Mutating a nanobody against a cupin domain protein

The target was a cupin domain protein from Coriobacteriia: MGLRNLPTDVARTLTSLIDDAEPGRISSCSLTRLSDACQITLLSFAAGESVSDEEYPADTMYYLLEGCASITFAQEGRAPVPLAAGEVFLVPAGVRHAVEPAGAIKLLQLSL

The starting binder was a nanobody, numbered here sequentially along its chain: DVQLVESGGGLVQPGGSLRLSCAASGFTSPPKYMGWFRQAPGKEREFIGAISEDGKTKYYADSEQGRFTISRDNSKNTLYLQMNSLRPEDTAVYYCAKLKYTRIGDLGENDVEYWGQGTLVTVSS

Predicted starting complex, target first:
């Protein structure tokens, strides 16, 4: 129960809590327990990596920590949403989407 | 009748390598997301990594430190885990899993639709 993998001694940036992913990989660090209903995850995408065709049963917030990305949608005619470092975007439950980085990124994903 | 059957476990010395396989049968179409989990004695089951249907998107728990590689062969309906530089703390039962959703990030046990029966990996000198 509760938050994991967060400092309790000195404050750190979120980007320092996950290493840059190795080439060809996406790495993840969960800040919650696997059995928890709420999931909070740090993600690191190596350059050239992306995720497509994502759909979650819960509302999902993306907070971009480092780099640049776009969120794109399966709905025809819906324009991509650019996301710069420091920006957040909410994808409502059931909305199919993709996360398309422009190079390496780090992001925080929160699903409730 | 859906089945996930792991194989390739066994005894290996520290620093060694093993390749695990998971044969999937009984699906009407290739499973969207599949993953690997493990459970060491006395510990909670933990996520290792997951791979998308086309094999292009691969997620790994940061803690595995690049030693493991997930792949799949859809023509054989088989998921693989290549484990290198094995350590005694990698001793565990390794489980193949079919996931309920497409999801990025660390996957929880509630995200699993079907589990395999597990294959034991023992890393011991």
């Amino acid at each position: 129960m509760g938050l994991r993998n967060l400092p309790t001694d000195v404050a750190r940036t979120l980007t320092s809590l996950i290493d840059d992913a190795e080439p060809g990989r996406i790495s993840s660090c969960s800040l919650t327990r696997l059995s928890d209903a709420c999931q909070i995850t740090l993600l690191s995408f190596a350059a050239g990596e992306s995720v497509s065709d994502e759909e979650y049963p819960a509302d999902t917030m993306y907070y971009l920590l480092e780099g640049c990305a776009s969120i794109t949608f399966a709905q025809e005619g819906r324009a991509p949403v650019p996301l710069a470092a420091g920006e957040v975007f909410l994808v409502p439950a059931g909305v199919r989407h993709a996360v398309e980085p422009a190079g390496a990124i780090k992001l925080l994903q929160l699903s409730l | 009748d859906v089945q996930l059957v792991e194989s390739g476990g066994g005894l290996v010395q520290p620093g060694g390598s093993l390749r695990l396989s998971c044969a999937a049968s009984g699906f009407t179409s290739p499973p969207k997301y599949m993953g690997w989990f493990r459970q060491a004695p006395g510990k909670e089951r933990e996520f290792i990594g997951a791979i998308s249907e086309d094999g292009k998107t691969k997620y790994y728990a940061d803690s595995e430190q690049g030693r493991f590689t997930i792949s799949r062969d859809n023509s054989k309906n088989t998921l693989y885990l290549q484990m290198n530089s094995l350590r005694p703390e990698d001793t565990a039962v390794y489980y193949c899993a079919k996931l309920k959703y497409t999801r990025i990030g660390d996957l929880g046990e509630n995200d699993v639709e079907y589990w395999g029966q597990g294959t034991l990996v023992t890393v011991s000198s």

The site combined a strand around target Ile26 and Ser28, a hydrophobic patch around Leu43 and Val51, and a loop carrying Glu54 and Tyr56. Below, mutated residues are the nanobody's, and their contact partners are the target's. All structures and binding effects were computed, not measured, and may be mistaken. Each candidate was made from the best design so far, the reference, and compared with it.

The first candidate changed aspartate 106 to asparagine in CDR3. The aspartate had hydrogen-bonded to Ser28 and the Ser30 backbone. Predicted affinity increased, and this became the reference. Asn106 only grazed Gln39, while nanobody Glu109 gained packing against Leu34, so removing the charge may have let the loop settle differently.

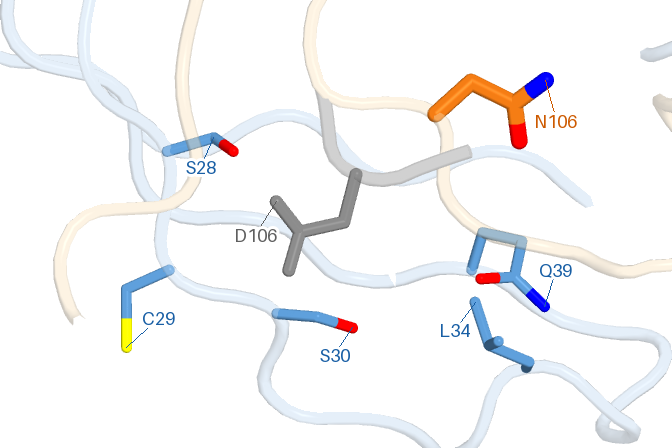
Aspartate 106 (gray) to asparagine (orange), with target Ser28, Ser30, Leu34 and Gln39 in blue. Only one of the repeated predictions is pictured each time, with dashes for its possible hydrogen bonds; the text counts only contacts that most of the models share.

Next came leucine 107 to tyrosine, at a CDR3 position that brushed Leu34 and Gln39. Predicted affinity decreased sharply. No reliable binding arrangement emerged, and those light contacts did not explain why.

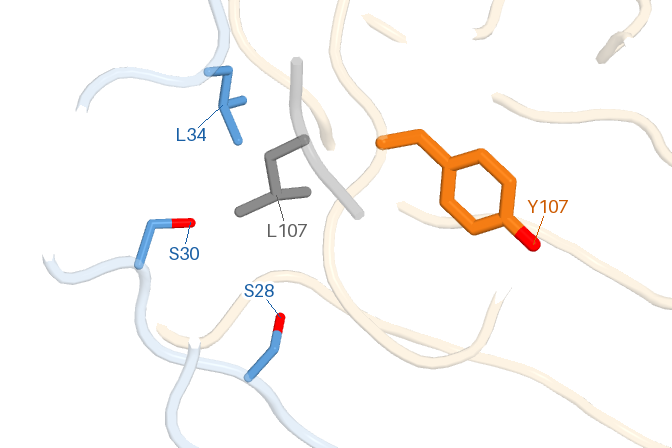
Leucine 107 to tyrosine, with target Ser28, Ser30 and Leu34.

In CDR2, threonine 57 to methionine replaced a residue lightly touching Ile26, Ser50 and Val51. The result was a large decrease in predicted affinity. The nanobody could not be placed with confidence, perhaps because the longer side chain lacked room.

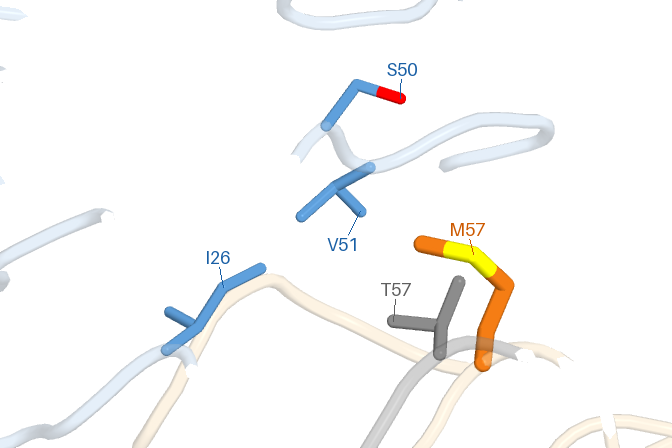
Threonine 57 to methionine, with target Ile26, Ser50 and Val51.

Isoleucine 104 to glutamate altered a CDR3 residue that lay against Val51 and Glu54 and bonded to the latter through its own backbone. Modelled affinity fell steeply, with no dependable complex. An acid was probably ill suited to a hydrophobic patch bordered by another acid.

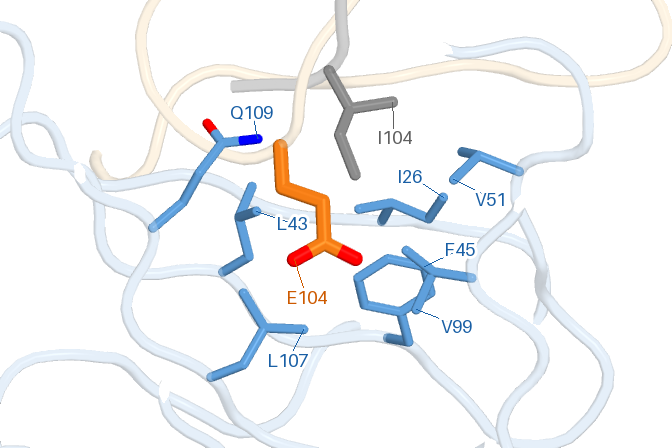
Isoleucine 104 to glutamate, overlaid on the earlier pose, with target Ile26, Leu43, Phe45 and Val51.

Glycine 108 to leucine added a side chain where CDR3 skimmed Leu34 and Gln39. Predicted affinity decreased. The leucine did rest against Gln39, but glycine's flexibility may have been worth more.

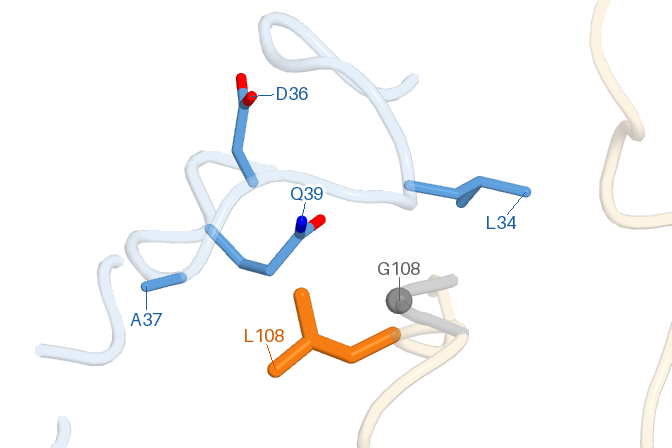
Glycine 108 to leucine, with target Leu34, Asp36 and Gln39.

Its neighbor was changed next, glutamate 109 to alanine. The glutamate had packed against Leu34 and shared a backbone hydrogen bond with it. Computed affinity dropped greatly, and the binding position became uncertain. Since alanine could form the same backbone bond, the side chain probably mattered.

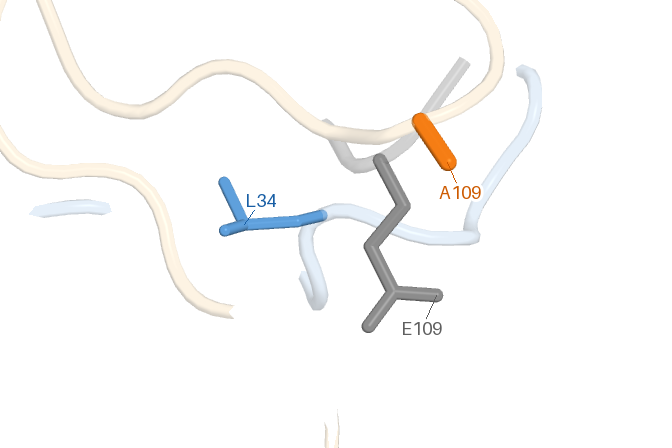
Glutamate 109 to alanine, with target Leu34.

Another candidate combined tyrosine 101 to lysine with arginine 103 to leucine. These CDR3 residues had leaned on Pro57 and Tyr56, respectively. Predicted affinity was about unchanged, and the reference stayed. Lys101 grazed Glu55 and Leu103 kept the Tyr56 contact, suggesting that this packing needed no charge.

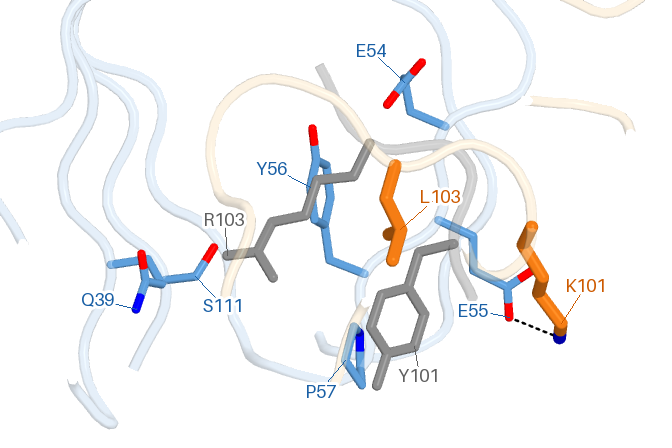
Tyrosine 101 to lysine and arginine 103 to leucine, with target Glu55, Tyr56 and Pro57.

Arginine 103 to leucine was then paired with isoleucine 104 to methionine. The arginine had contacted Tyr56, and the isoleucine Val51 and Glu54. The pair increased predicted affinity and was carried forward. Leu103 only brushed Glu54, but Met104 reached Leu43, Val51, Glu54, Tyr62 and Val99. Fuller coverage of the hydrophobic patch was a plausible reason, although neither mutation was tested alone.

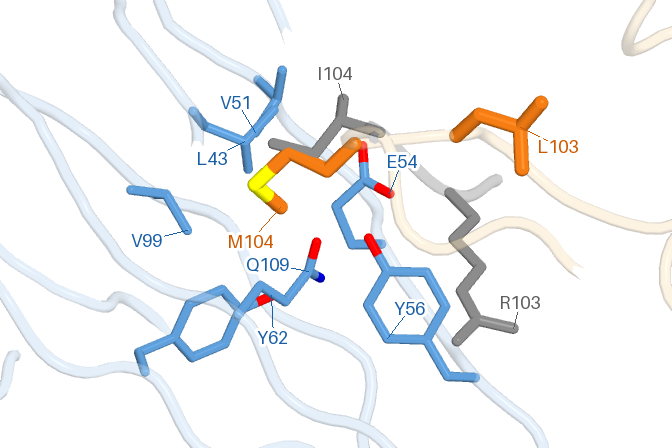
Arginine 103 to leucine and isoleucine 104 to methionine, with target Leu43, Val51, Tyr62 and Val99.

Threonine 102 to asparagine changed a CDR3 residue resting on Glu54. Predicted affinity held level, so the mutation was not kept. A new hydrogen bond to Asp53 may have been offset by lost packing, including that of nanobody Met104 against Val99.

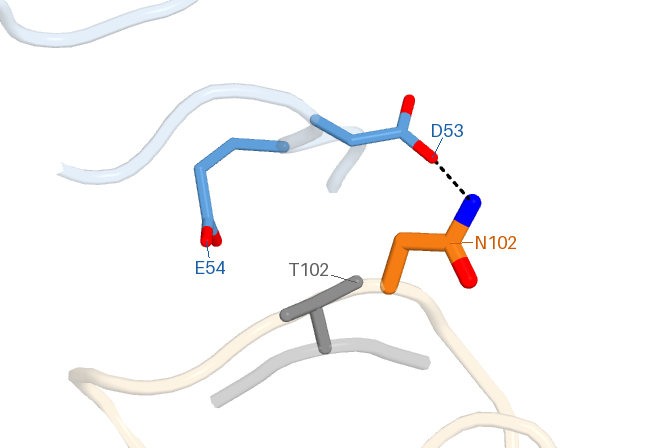
Threonine 102 to asparagine, with target Asp53 and Glu54.

Threonine 57 to serine came together with asparagine 106 to aspartate. The threonine had skimmed Ile26, Ser50 and Val51, while the asparagine by then packed against Gln39 and Gln109 and bonded to Ser111. Predicted affinity decreased markedly. Ser57 grazed only Ser50, and Asp106 returned to Ser28 and Ser30. This fitted the earlier preference for an uncharged residue at 106, though the serine could have contributed.

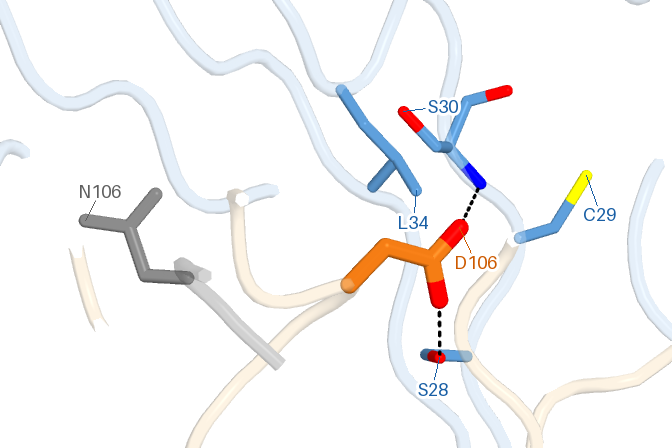
Asparagine 106 to aspartate, with the old binder overlaid on the new pose and target Ser28 and Ser30 shown.

Tyrosine 59 to arginine replaced a CDR2 ring lying against Ile26 and Val51. Predicted affinity rose, giving a new reference. Arg59 packed against Ile26 and Ser28 and hydrogen-bonded to Ser28. That hold on the strand apparently outweighed the loss of nanobody Asn106's bond to Ser111.

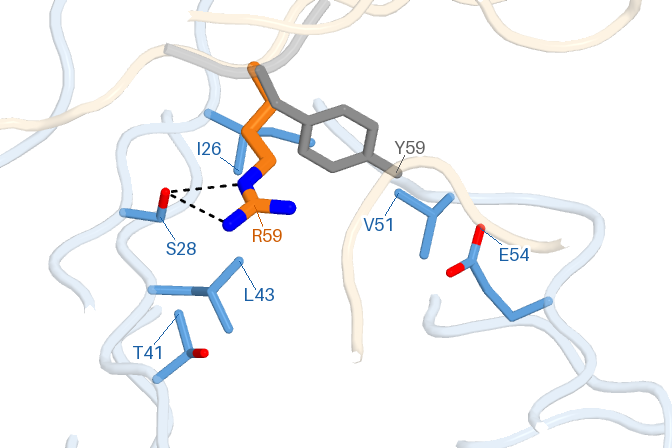
Tyrosine 59 to arginine, with target Ile26, Ser28 and Val51.

Lysine 32 to arginine, in CDR1, accompanied methionine 104 to valine. The lysine had formed a salt bridge with Asp53, and the methionine had covered the hydrophobic patch, including Phe45. Little changed in predicted affinity, and neither was adopted. Arg32 preserved the bridge, while Val104 gave up Leu43, Tyr62 and Val99 but gained Ile26. Both replacements seemed to retain the essential chemistry.

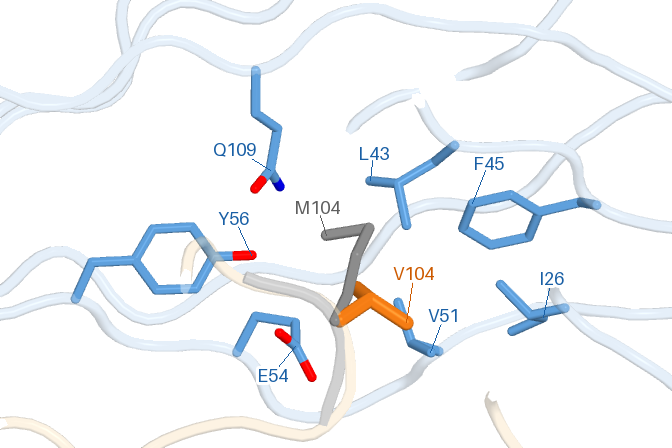
Methionine 104 to valine, with target Ile26, Leu43, Phe45 and Val51.

Tyrosine 33 to histidine, also in CDR1, was tried with arginine 59 to tyrosine. The old residues had hydrogen-bonded to the Asp53 backbone and to Ser28, respectively. Together the mutations decreased predicted affinity. Tyr59 bonded to Glu54, but both earlier bonds vanished, as did nanobody Lys32's salt bridge to Asp53. Any of these losses could have contributed.

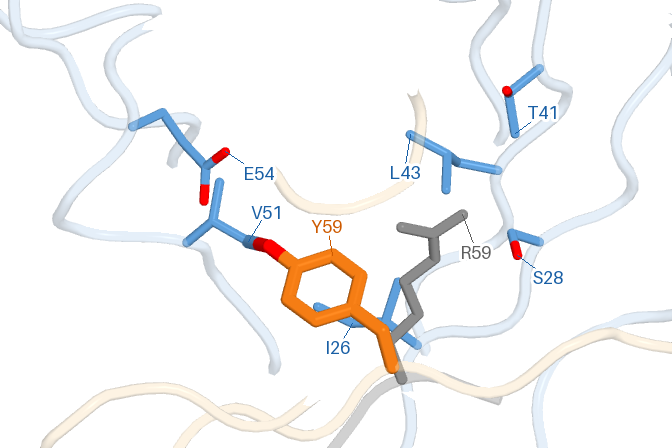
Arginine 59 to tyrosine, with target Ile26, Ser28, Val51 and Glu54.

Threonine 102 to glycine was joined by methionine 104 to isoleucine. The threonine had rested on Glu54 and Tyr56, and the methionine on the hydrophobic patch. Predicted affinity increased, and both entered the reference. Gly102 made only faint contacts, Ile104 packed against Ile26, Leu43, Phe45, Val51 and Glu54, and nanobody Tyr101 gained Tyr56. Glycine may have helped the loop seat its neighbors, but the two effects were not separated.

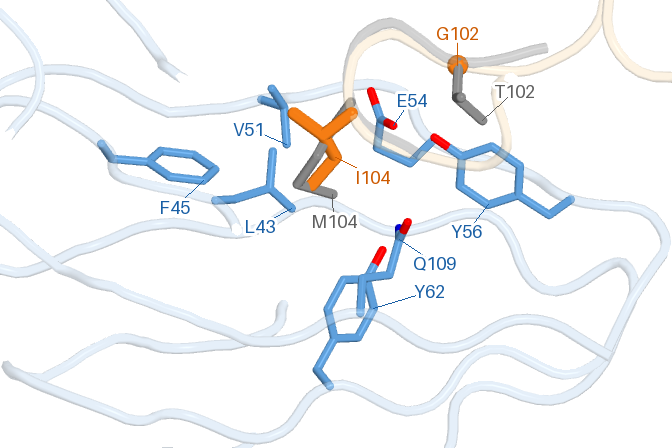
Threonine 102 to glycine and methionine 104 to isoleucine, with target Leu43, Phe45, Val51 and Tyr56.

Arginine 59 to tyrosine was then combined with glycine 102 to phenylalanine. The arginine had held Ile26 and Ser28, while the glycine had skimmed Asp53, Glu54 and Tyr56. A steep decrease in predicted affinity followed. Phe102 lay against Glu54, but Tyr59 lacked the Ser28 hydrogen bond and nanobody Lys32 lost Asp53. The missing bonds, or bulk at 102, may have been responsible.

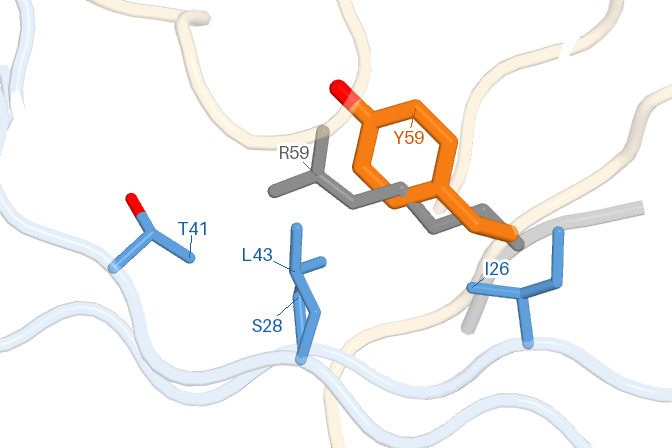
Arginine 59 to tyrosine, with target Ile26, Ser28, Thr41 and Leu43.

Asparagine 106 to serine shortened a side chain lying against Gln39. Predicted affinity scarcely moved, and asparagine stayed. Serine kept that contact and added hydrogen bonds to Thr41 and Gln109, suggesting that avoiding the negative charge mattered more here than extra bonds.

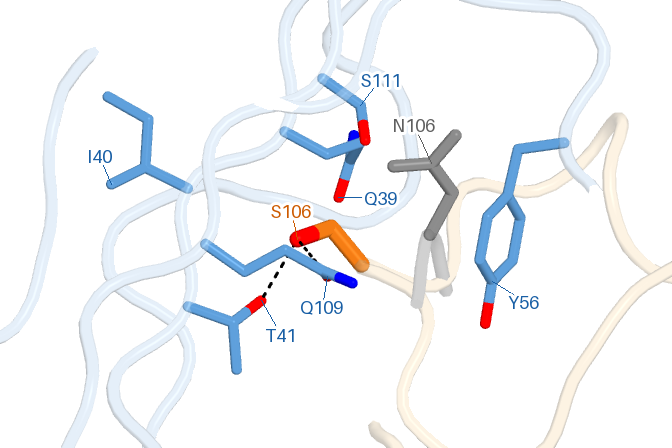
Asparagine 106 to serine, with target Gln39, Thr41 and Gln109.

Tyrosine 33 to histidine was also paired with lysine 58 to glutamate, in CDR2. The tyrosine had bonded to the Asp53 backbone, and the lysine had paired backbone to backbone with Ile26. Predicted affinity remained similar, leaving the reference in place. His33 only brushed Asp53, while Glu58 kept the backbone bond, which presumably needed no particular side chain. The tolerance of histidine here hinted that its earlier pairing had suffered mainly from losing nanobody Arg59.

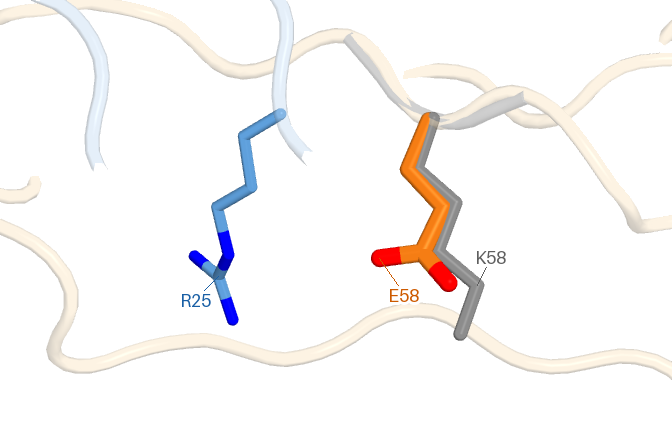
Lysine 58 to glutamate, with target Arg25.

The best design overall carried tyrosine 59 to arginine, threonine 102 to glycine, arginine 103 to leucine and aspartate 106 to asparagine, with position 104 back at isoleucine. Its interface was confidently modelled, and its predicted affinity was far above that of the start. Its sequence was: DVQLVESGGGLVQPGGSLRLSCAASGFTSPPKYMGWFRQAPGKEREFIGAISEDGKTKRYADSEQGRFTISRDNSKNTLYLQMNSLRPEDTAVYYCAKLKYGLIGNLGENDVEYWGQGTLVTVSS

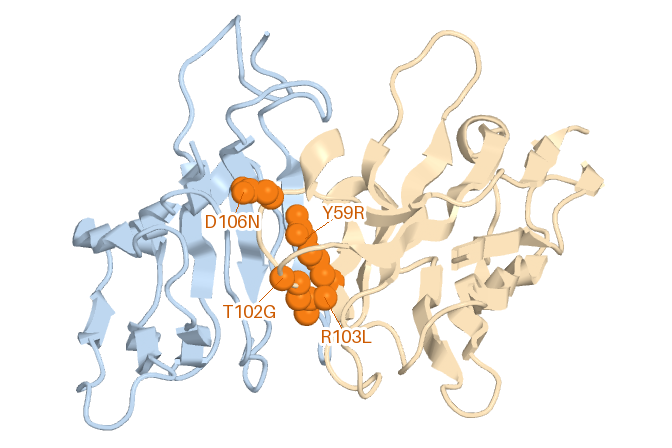
The final complex, with the target pale blue, the nanobody pale orange and the changed side chains as orange spheres.

Against this target, the predictions favored a hydrophobic side chain at nanobody position 104, whether isoleucine, methionine or valine, on the patch around target Phe45 and Val51. They favored arginine at 59, bonding to Ser28, alongside the backbone pairing of nanobody residues 58, 60 and 62 with that strand. Around these sat a positive residue at 32 facing Asp53, glutamate at 109 against Leu34, and a small neutral polar residue at 106. Glycine at 102 and leucine at 103 were favored only as parts of paired changes.

The predictions argued against acids at 104 and 106, against trimming 109 to alanine, and against the larger side chains tried at 57, 107 and 108, where light contact with the target did not mean that added bulk would help.